The target is a CUE domain-containing protein from Actinomycetes.

Target sequence: MDRSEEHRAISEVVDRLAKQFPGLPTEDVREAVQQVQPEFEQAPIRDFVPLFVERGAKSRLRQTTS

Starting minibinder sequence: LEREIERVTRRIAAKGDASDARIFREAARALLRLIRRLAEGTDEERHLAEIRMARRLMRMLIADNGLSEGEWERLDRLILAEAERQRRKAQ

In silico complex, binder last:
Amino acid sequence: MDRSEEHRAISEVVDRLAKQFPGLPTEDVREAVQQVQPEFEQAPIRDFVPLFVERGAKSRLRQTTS
Amino acid sequence: LEREIERVTRRIAAKGDASDARIFREAARALLRLIRRLAEGTDEERHLAEIRMARRLMRMLIADNGLSEGEWERLDRLILAEAERQRRKAQ
């Protein structure tokens, strides 16, 4: 997966999470994703980064809404 | 293996949530492709690293959604068996 495909996949993560948490502004969802992304910037294998980011961002959003 | 992946996916959706089930299914689909690529014998170290990442994510999603470690271990035994089967077919 190249970085262009990764960026598109991350945008789709934001869109999916915004639908899952409709009570949150989309900007809060985007911020949660941005807070998780640095954890994986050093990862040499990029193909799973969007999936790990989605799981991680969802976990953060779930904690803030429970 | 594919039937077991689908069974576990459904259990994640029923017990946990559909979003995690989707992520699990995507990781599992990637894993199956990687097993085939590993059997082809090129870029072995990269494919092994990618398989480890896919397995890690699948294991985490099983645990996150209240399924037992035994569920993961059963699935992982099928993953190993599939990898062996693909290697034999490539010979």

All structures and binding outcomes described here are computed rather than measured.

What does Thr42Val, in a loop of the binder, do to the starting design?

Result: Predicted binding is about the same. Valine replaces threonine's hydroxyl with a methyl group, but neither side chain keeps a lasting contact with the target, which probably explains the indifference. The starting design remains the current lead.

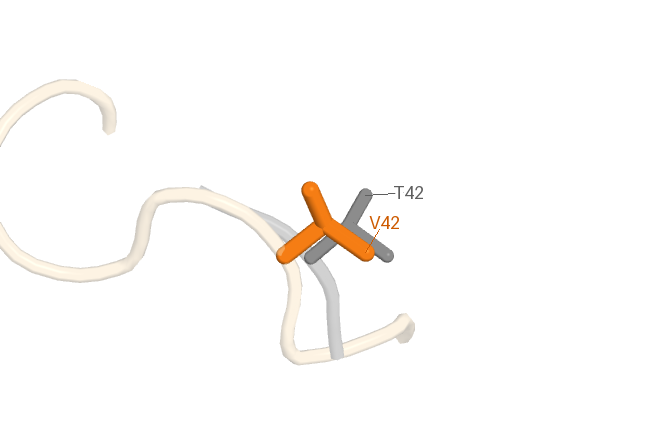
Thr42Val is shown with the old side chain in gray and the new in orange; target residues, blue in other close-ups, are too distant to be drawn. Dashes in these pictures mark polar contacts in a single prediction; a bond that most other predictions lack is treated as absent in the text.

How does Asp17Phe + Ala49Glu fare, with one substitution in a binder loop and the other in helix 3?

Result: The pair is computed to be roughly neutral. Asp17 forms salt bridges with target Lys58 and Arg62, whereas Phe17 only rests against Arg62. Binder position 49 touches target Ile45 as either alanine or glutamate. The ring may compensate for the lost charge pairs, or the two substitutions may offset each other. Neither is kept.

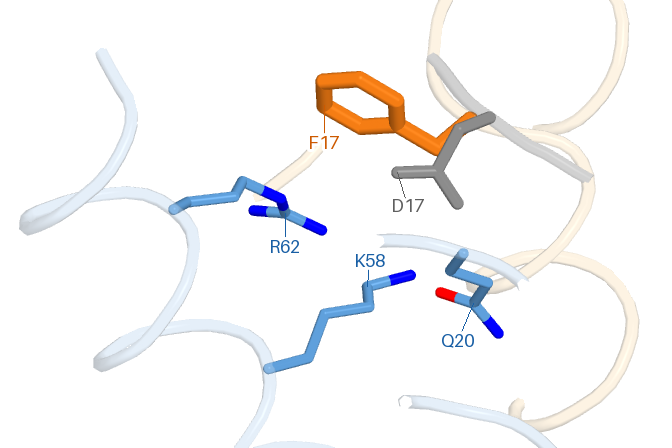
Asp17Phe is shown with target Gln20, Lys58 and Arg62.

What happens with Glu50Gln in binder helix 3?

Result: Predicted binding is far stronger. Glu50 lies against target Ile45 and holds its negative charge near the equally negative target Asp47. Glutamine has nearly the same shape and keeps the Ile45 contact, but its neutral amide forms a hydrogen bond with Asp47. The likely benefit is that a repulsion becomes an attraction with little change in bulk. This mutant becomes the current lead.

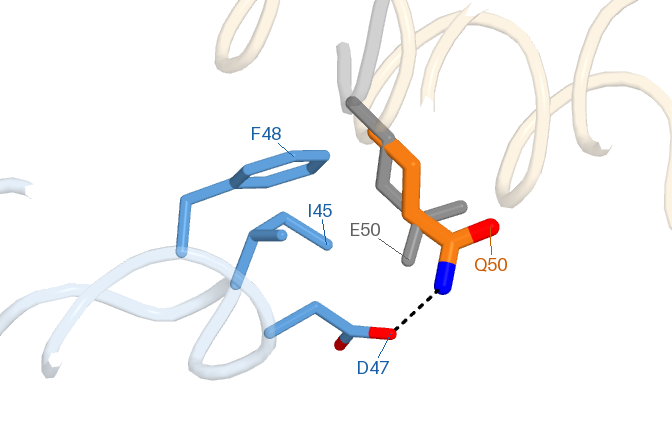
Glu50Gln is shown with target Ile45, Asp47 and Phe48.

How does the current lead respond to Leu61Phe, farther along helix 3?

Result: The substitution is computed to be strongly unfavorable and is dropped. Both side chains lean on target Arg55, while elsewhere binder Ser19 loses its packing against target Lys58. A larger, rigid ring may shift how the binder sits, though the contacts do not account for so large a loss.

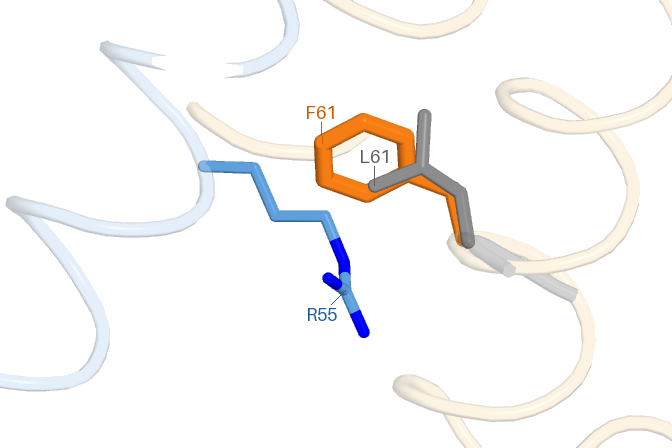
Leu61Phe appears beside target Arg55.

What is the effect of Arg46Met + Asp64Trp, which replaces two charged residues in helix 3?

Result: Predicted binding is far weaker, so the current lead stands. In that lead, Arg46 only grazes target Asp47, and Met46 has no stable partner. Asp64 forms a salt bridge with target Arg55, which Trp64 can only lie against. Contacts around Arg55 also rearrange: binder Met60 lets go, while binder Asp20 and Ile23 engage it, Asp20 with a salt bridge. Disturbing this site is a plausible cause, but neither substitution is tested alone.

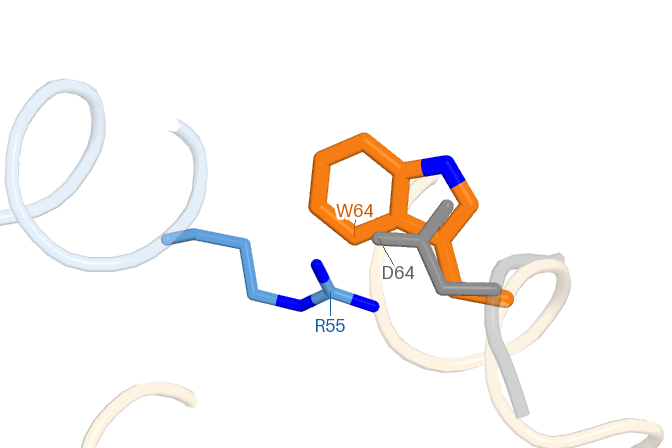
Asp64Trp appears beside target Arg55.

What follows when Ala30Gly removes a methyl group from binder helix 2?

Result: Predicted binding is stronger. Ala30 sits against target Phe48, whereas Gly30 hardly reaches it. Less contact does not itself explain a gain, and glycine usually costs helix stability. One possibility is that the ring of Phe48 benefits from extra room. Ala30Gly joins Glu50Gln in the current lead.

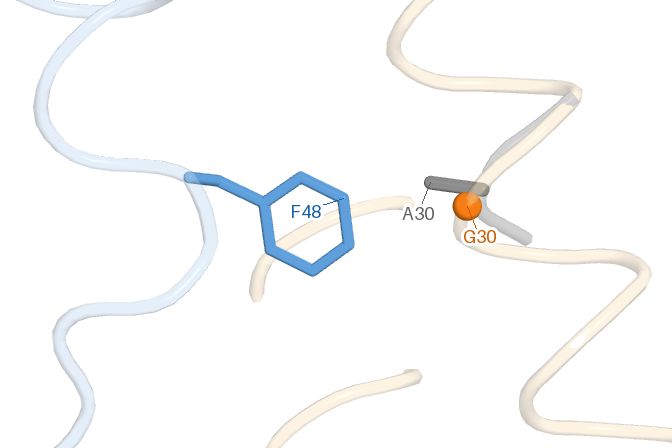
Ala30Gly is shown with target Phe48.

How does Ile23Arg + Gln50Arg fare, placing an arginine in each of helices 2 and 3?

Result: This mutant is computed to be highly unfavorable and is set aside. In the current lead, Ile23 nestles against target Leu51 and Glu54, and Gln50 touches target Ile45 and Asp47, hydrogen bonding to the latter. The mutant cannot be placed reliably on the target, so its contacts are unknown. Long, charged side chains may fit poorly at one or both sites, even with acidic partners nearby.

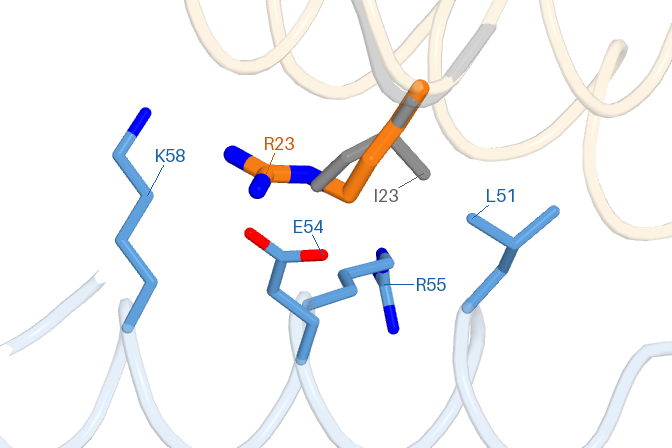
Ile23Arg is shown with target Leu51, Glu54, Arg55 and Lys58.

What does Arg22Lys, an exchange of positive side chains in helix 2, do?

Result: Predicted binding is much weaker, and arginine stays. Arg22 forms a salt bridge with target Glu54 and lies along target Arg16, despite their like charges. Lys22 holds neither contact. Packing is also lost between binder Ser19 and target Lys58, and between binder Gln50 and target Asp47. Arginine's longer reach and flat guanidinium group seem to supply something that charge alone does not.

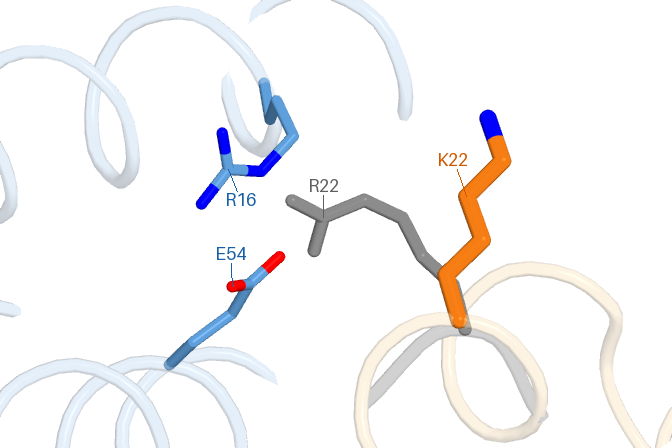
Arg22Lys appears with target Arg16 and Glu54.

What happens when Gln50Ile puts a branched hydrocarbon in helix 3?

Result: Predicted binding is weaker. Isoleucine still touches target Ile45 and Asp47 and also reaches target Phe48, but it cannot hydrogen bond to Asp47. The added nonpolar contact apparently does not repay leaving that carboxylate without its partner. The current lead keeps Gln50.

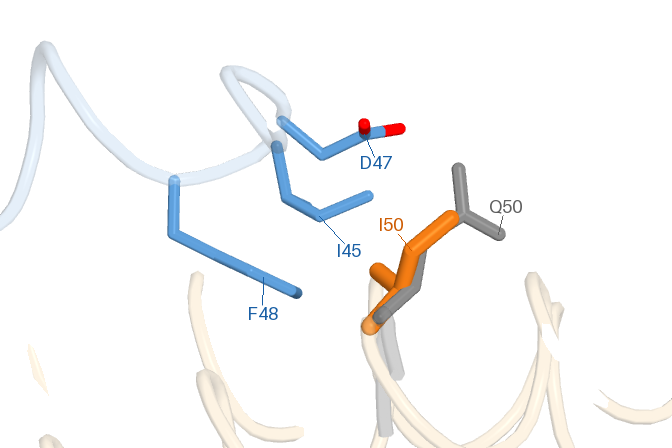
Gln50Ile is shown with target Ile45, Asp47 and Phe48.

How does Ile23Tyr + Gln50Met, in helices 2 and 3, compare with the current lead?

Result: The combination is computed to be strongly unfavorable and is not carried forward. No trustworthy bound arrangement emerges, so only the old contacts offer clues. Tyrosine may be too bulky for the place Ile23 occupies beside target Leu51 and Glu54, and methionine lacks the amide that bonds to target Asp47. Their separate effects are unknown.

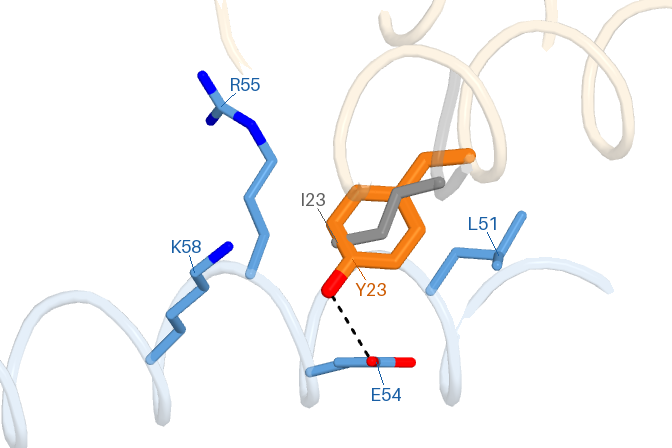
Ile23Tyr is shown with target Leu51, Glu54, Arg55 and Lys58.

What about Asp17Glu + Gln50Ile, which pairs a longer acid in the loop with isoleucine in helix 3?

Result: Predicted binding is far weaker, leaving the current lead unchanged. Glu17 retains the salt bridges to target Lys58 and Arg62, and Ile50 again trades the hydrogen bond to target Asp47 for contact with target Phe48. Binder Ser19 also loses its hydrogen bond to target Gln20, and binder Leu34 parts from Phe48. Because Gln50Ile alone costs less, Asp17Glu appears to add a penalty in this setting, perhaps by displacing nearby Ser19.

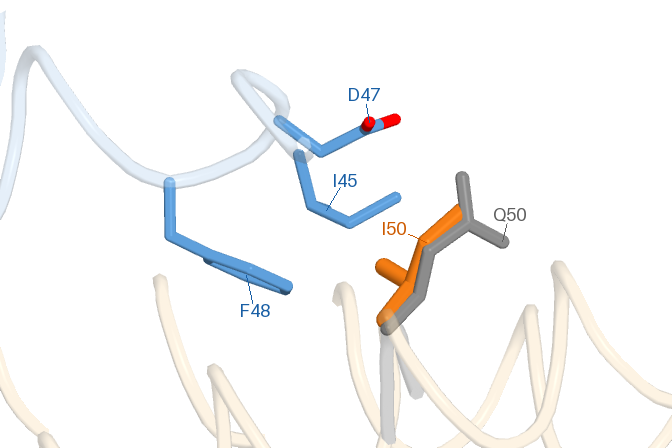
Gln50Ile appears among target Ile45, Asp47 and Phe48.

What comes of Leu34Ala + Arg56Ile, in helices 2 and 3 respectively?

Result: The pair is computed to be favorable. Leu34 touches target Phe48, while Ala34 makes no persistent contact. Ile56 takes over from arginine against target Phe52. Binder Ser19 and Gln50 lose their packing against target Lys58 and Asp47, respectively, but keep their hydrogen bonds. A compact nonpolar side chain may suit Phe52, and alanine may leave Phe48 more space, but neither substitution can be credited alone. Both enter the current lead.

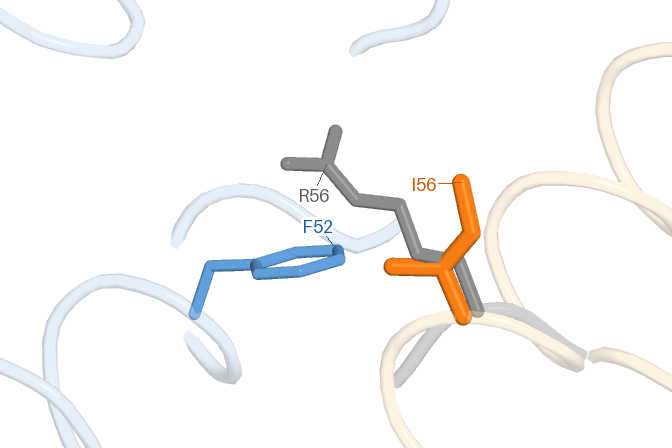
Arg56Ile is shown with target Phe52.

How does Ala54Tyr, within helix 3, affect the design?

Result: Predicted binding is weaker, so alanine is retained. Both residues meet target Phe48. With tyrosine, binder Leu57 gains contact with target Arg55, but binder Ala49 and Met53 both lose target Ile45. This pattern suggests that the large ring pushes part of the helix away from the target's loop.

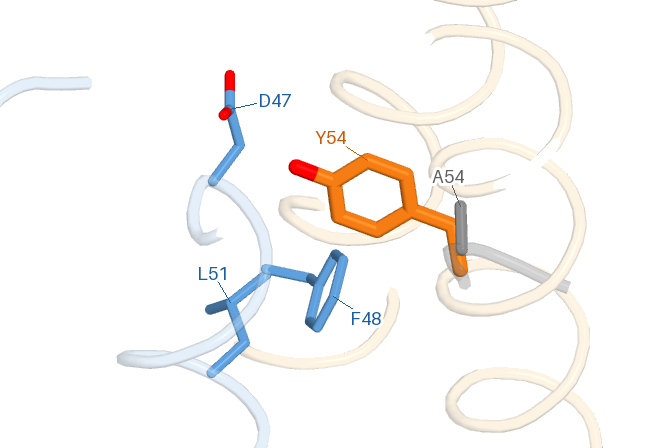
Ala54Tyr appears with target Asp47, Phe48 and Leu51.

What is the outcome of Ala54Ile + Asp64Glu, both in helix 3?

Result: Together they are computed to be highly unfavorable, and neither is adopted. Ile54 still meets target Phe48, and Glu64 preserves the salt bridge to target Arg55. Binder Gln50 gains contact with Phe48, and binder Leu57 with Arg55, so the contacts do not explain the decline. Crowding at position 54 would agree with the tyrosine mutant, although the longer acid could also contribute.

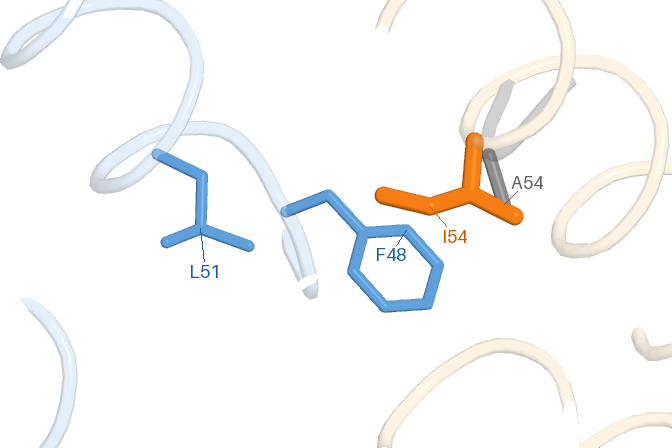
Ala54Ile is shown with target Phe48 and Leu51.

What happens when Ser19Glu + Ala54Arg adds charges to helices 2 and 3?

Result: Predicted binding is much weaker, and the current lead holds. Ser19 hydrogen bonds to target Gln20 and Lys58, and Ala54 sits against target Phe48. The mutant's position on the target is too uncertain to assign new contacts. Glutamate may overshoot serine's partners, and arginine may crowd Phe48, but either explanation is tentative.

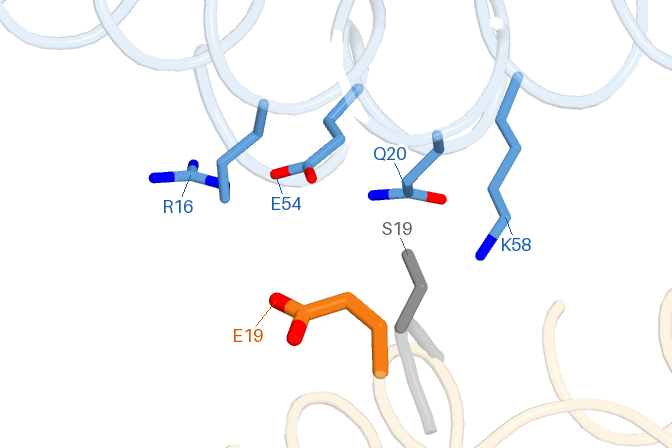
Ser19Glu is shown with target Arg16, Gln20, Glu54 and Lys58.

How does Gln50Tyr, an aromatic substitution in helix 3, fare?

Result: It is computed to be strongly unfavorable and is not kept. Tyr50 touches target Ile45, Asp47 and Phe48, and binder Met53 newly reaches target Pro44, but the hydrogen bond to Asp47 disappears. Tyrosine can donate such a bond, yet its rigid ring presumably holds the hydroxyl out of position. As with isoleucine here, broader contact does not seem to compensate.

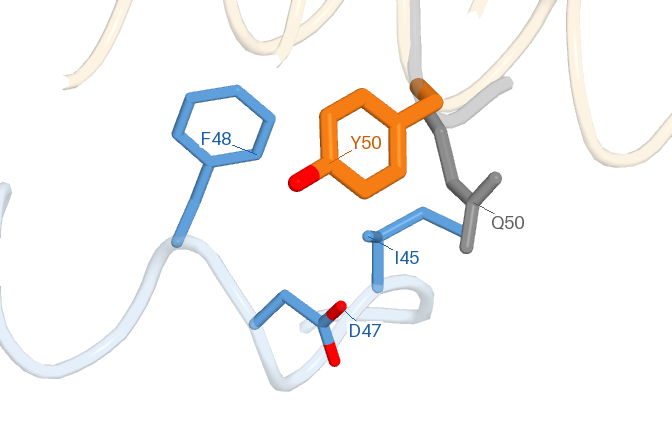
Gln50Tyr appears with target Ile45, Asp47 and Phe48.

The best design overall carries Ala30Gly + Leu34Ala + Glu50Gln + Arg56Ile. Its predicted binding is far stronger than that of the starting design, and its interface is modelled with confidence.

Final sequence: LEREIERVTRRIAAKGDASDARIFREAARGLLRAIRRLAEGTDEERHLAQIRMARILMRMLIADNGLSEGEWERLDRLILAEAERQRRKAQ

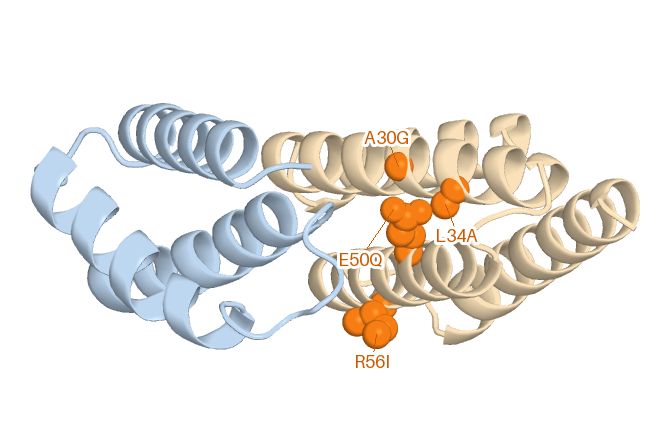
The final complex is shown with the target in pale blue, the binder in pale orange and the side chains that differ from the start as orange spheres.

For this target, the predictions favor a nonpolar center bordered by well-matched polar groups. Binder Ile23, Ala49, Met53, Ala54, Ile56 and Leu57 cover the patch formed by target Ile45, Phe48, Leu51 and Phe52. Small binder side chains appear preferable around Phe48: glycine at 30, alanine at 54 and possibly alanine at 34, which is tested only alongside Ile56.

The clearest polar preference is glutamine at binder position 50, a neutral hydrogen bond donor for target Asp47. Arginine is favored at binder position 22, where it reaches target Glu54. The modelled interface also keeps binder Asp17 and Asp20 paired with target Lys58, binder Ser19 bonded to target Gln20 and Lys58, and binder Met60, Leu61 and Asp64 gathered around target Arg55.

The predictions argue against a negative charge facing target Asp47, against trading that hydrogen bond for more packing, and against added bulk at binder positions 54 and 61. Larger replacements at binder positions 19, 23 and 64 also fare poorly, though only in paired mutants. Even a conservative substitution such as Arg22Lys deserves caution, since shape and reach appear to matter as well as charge.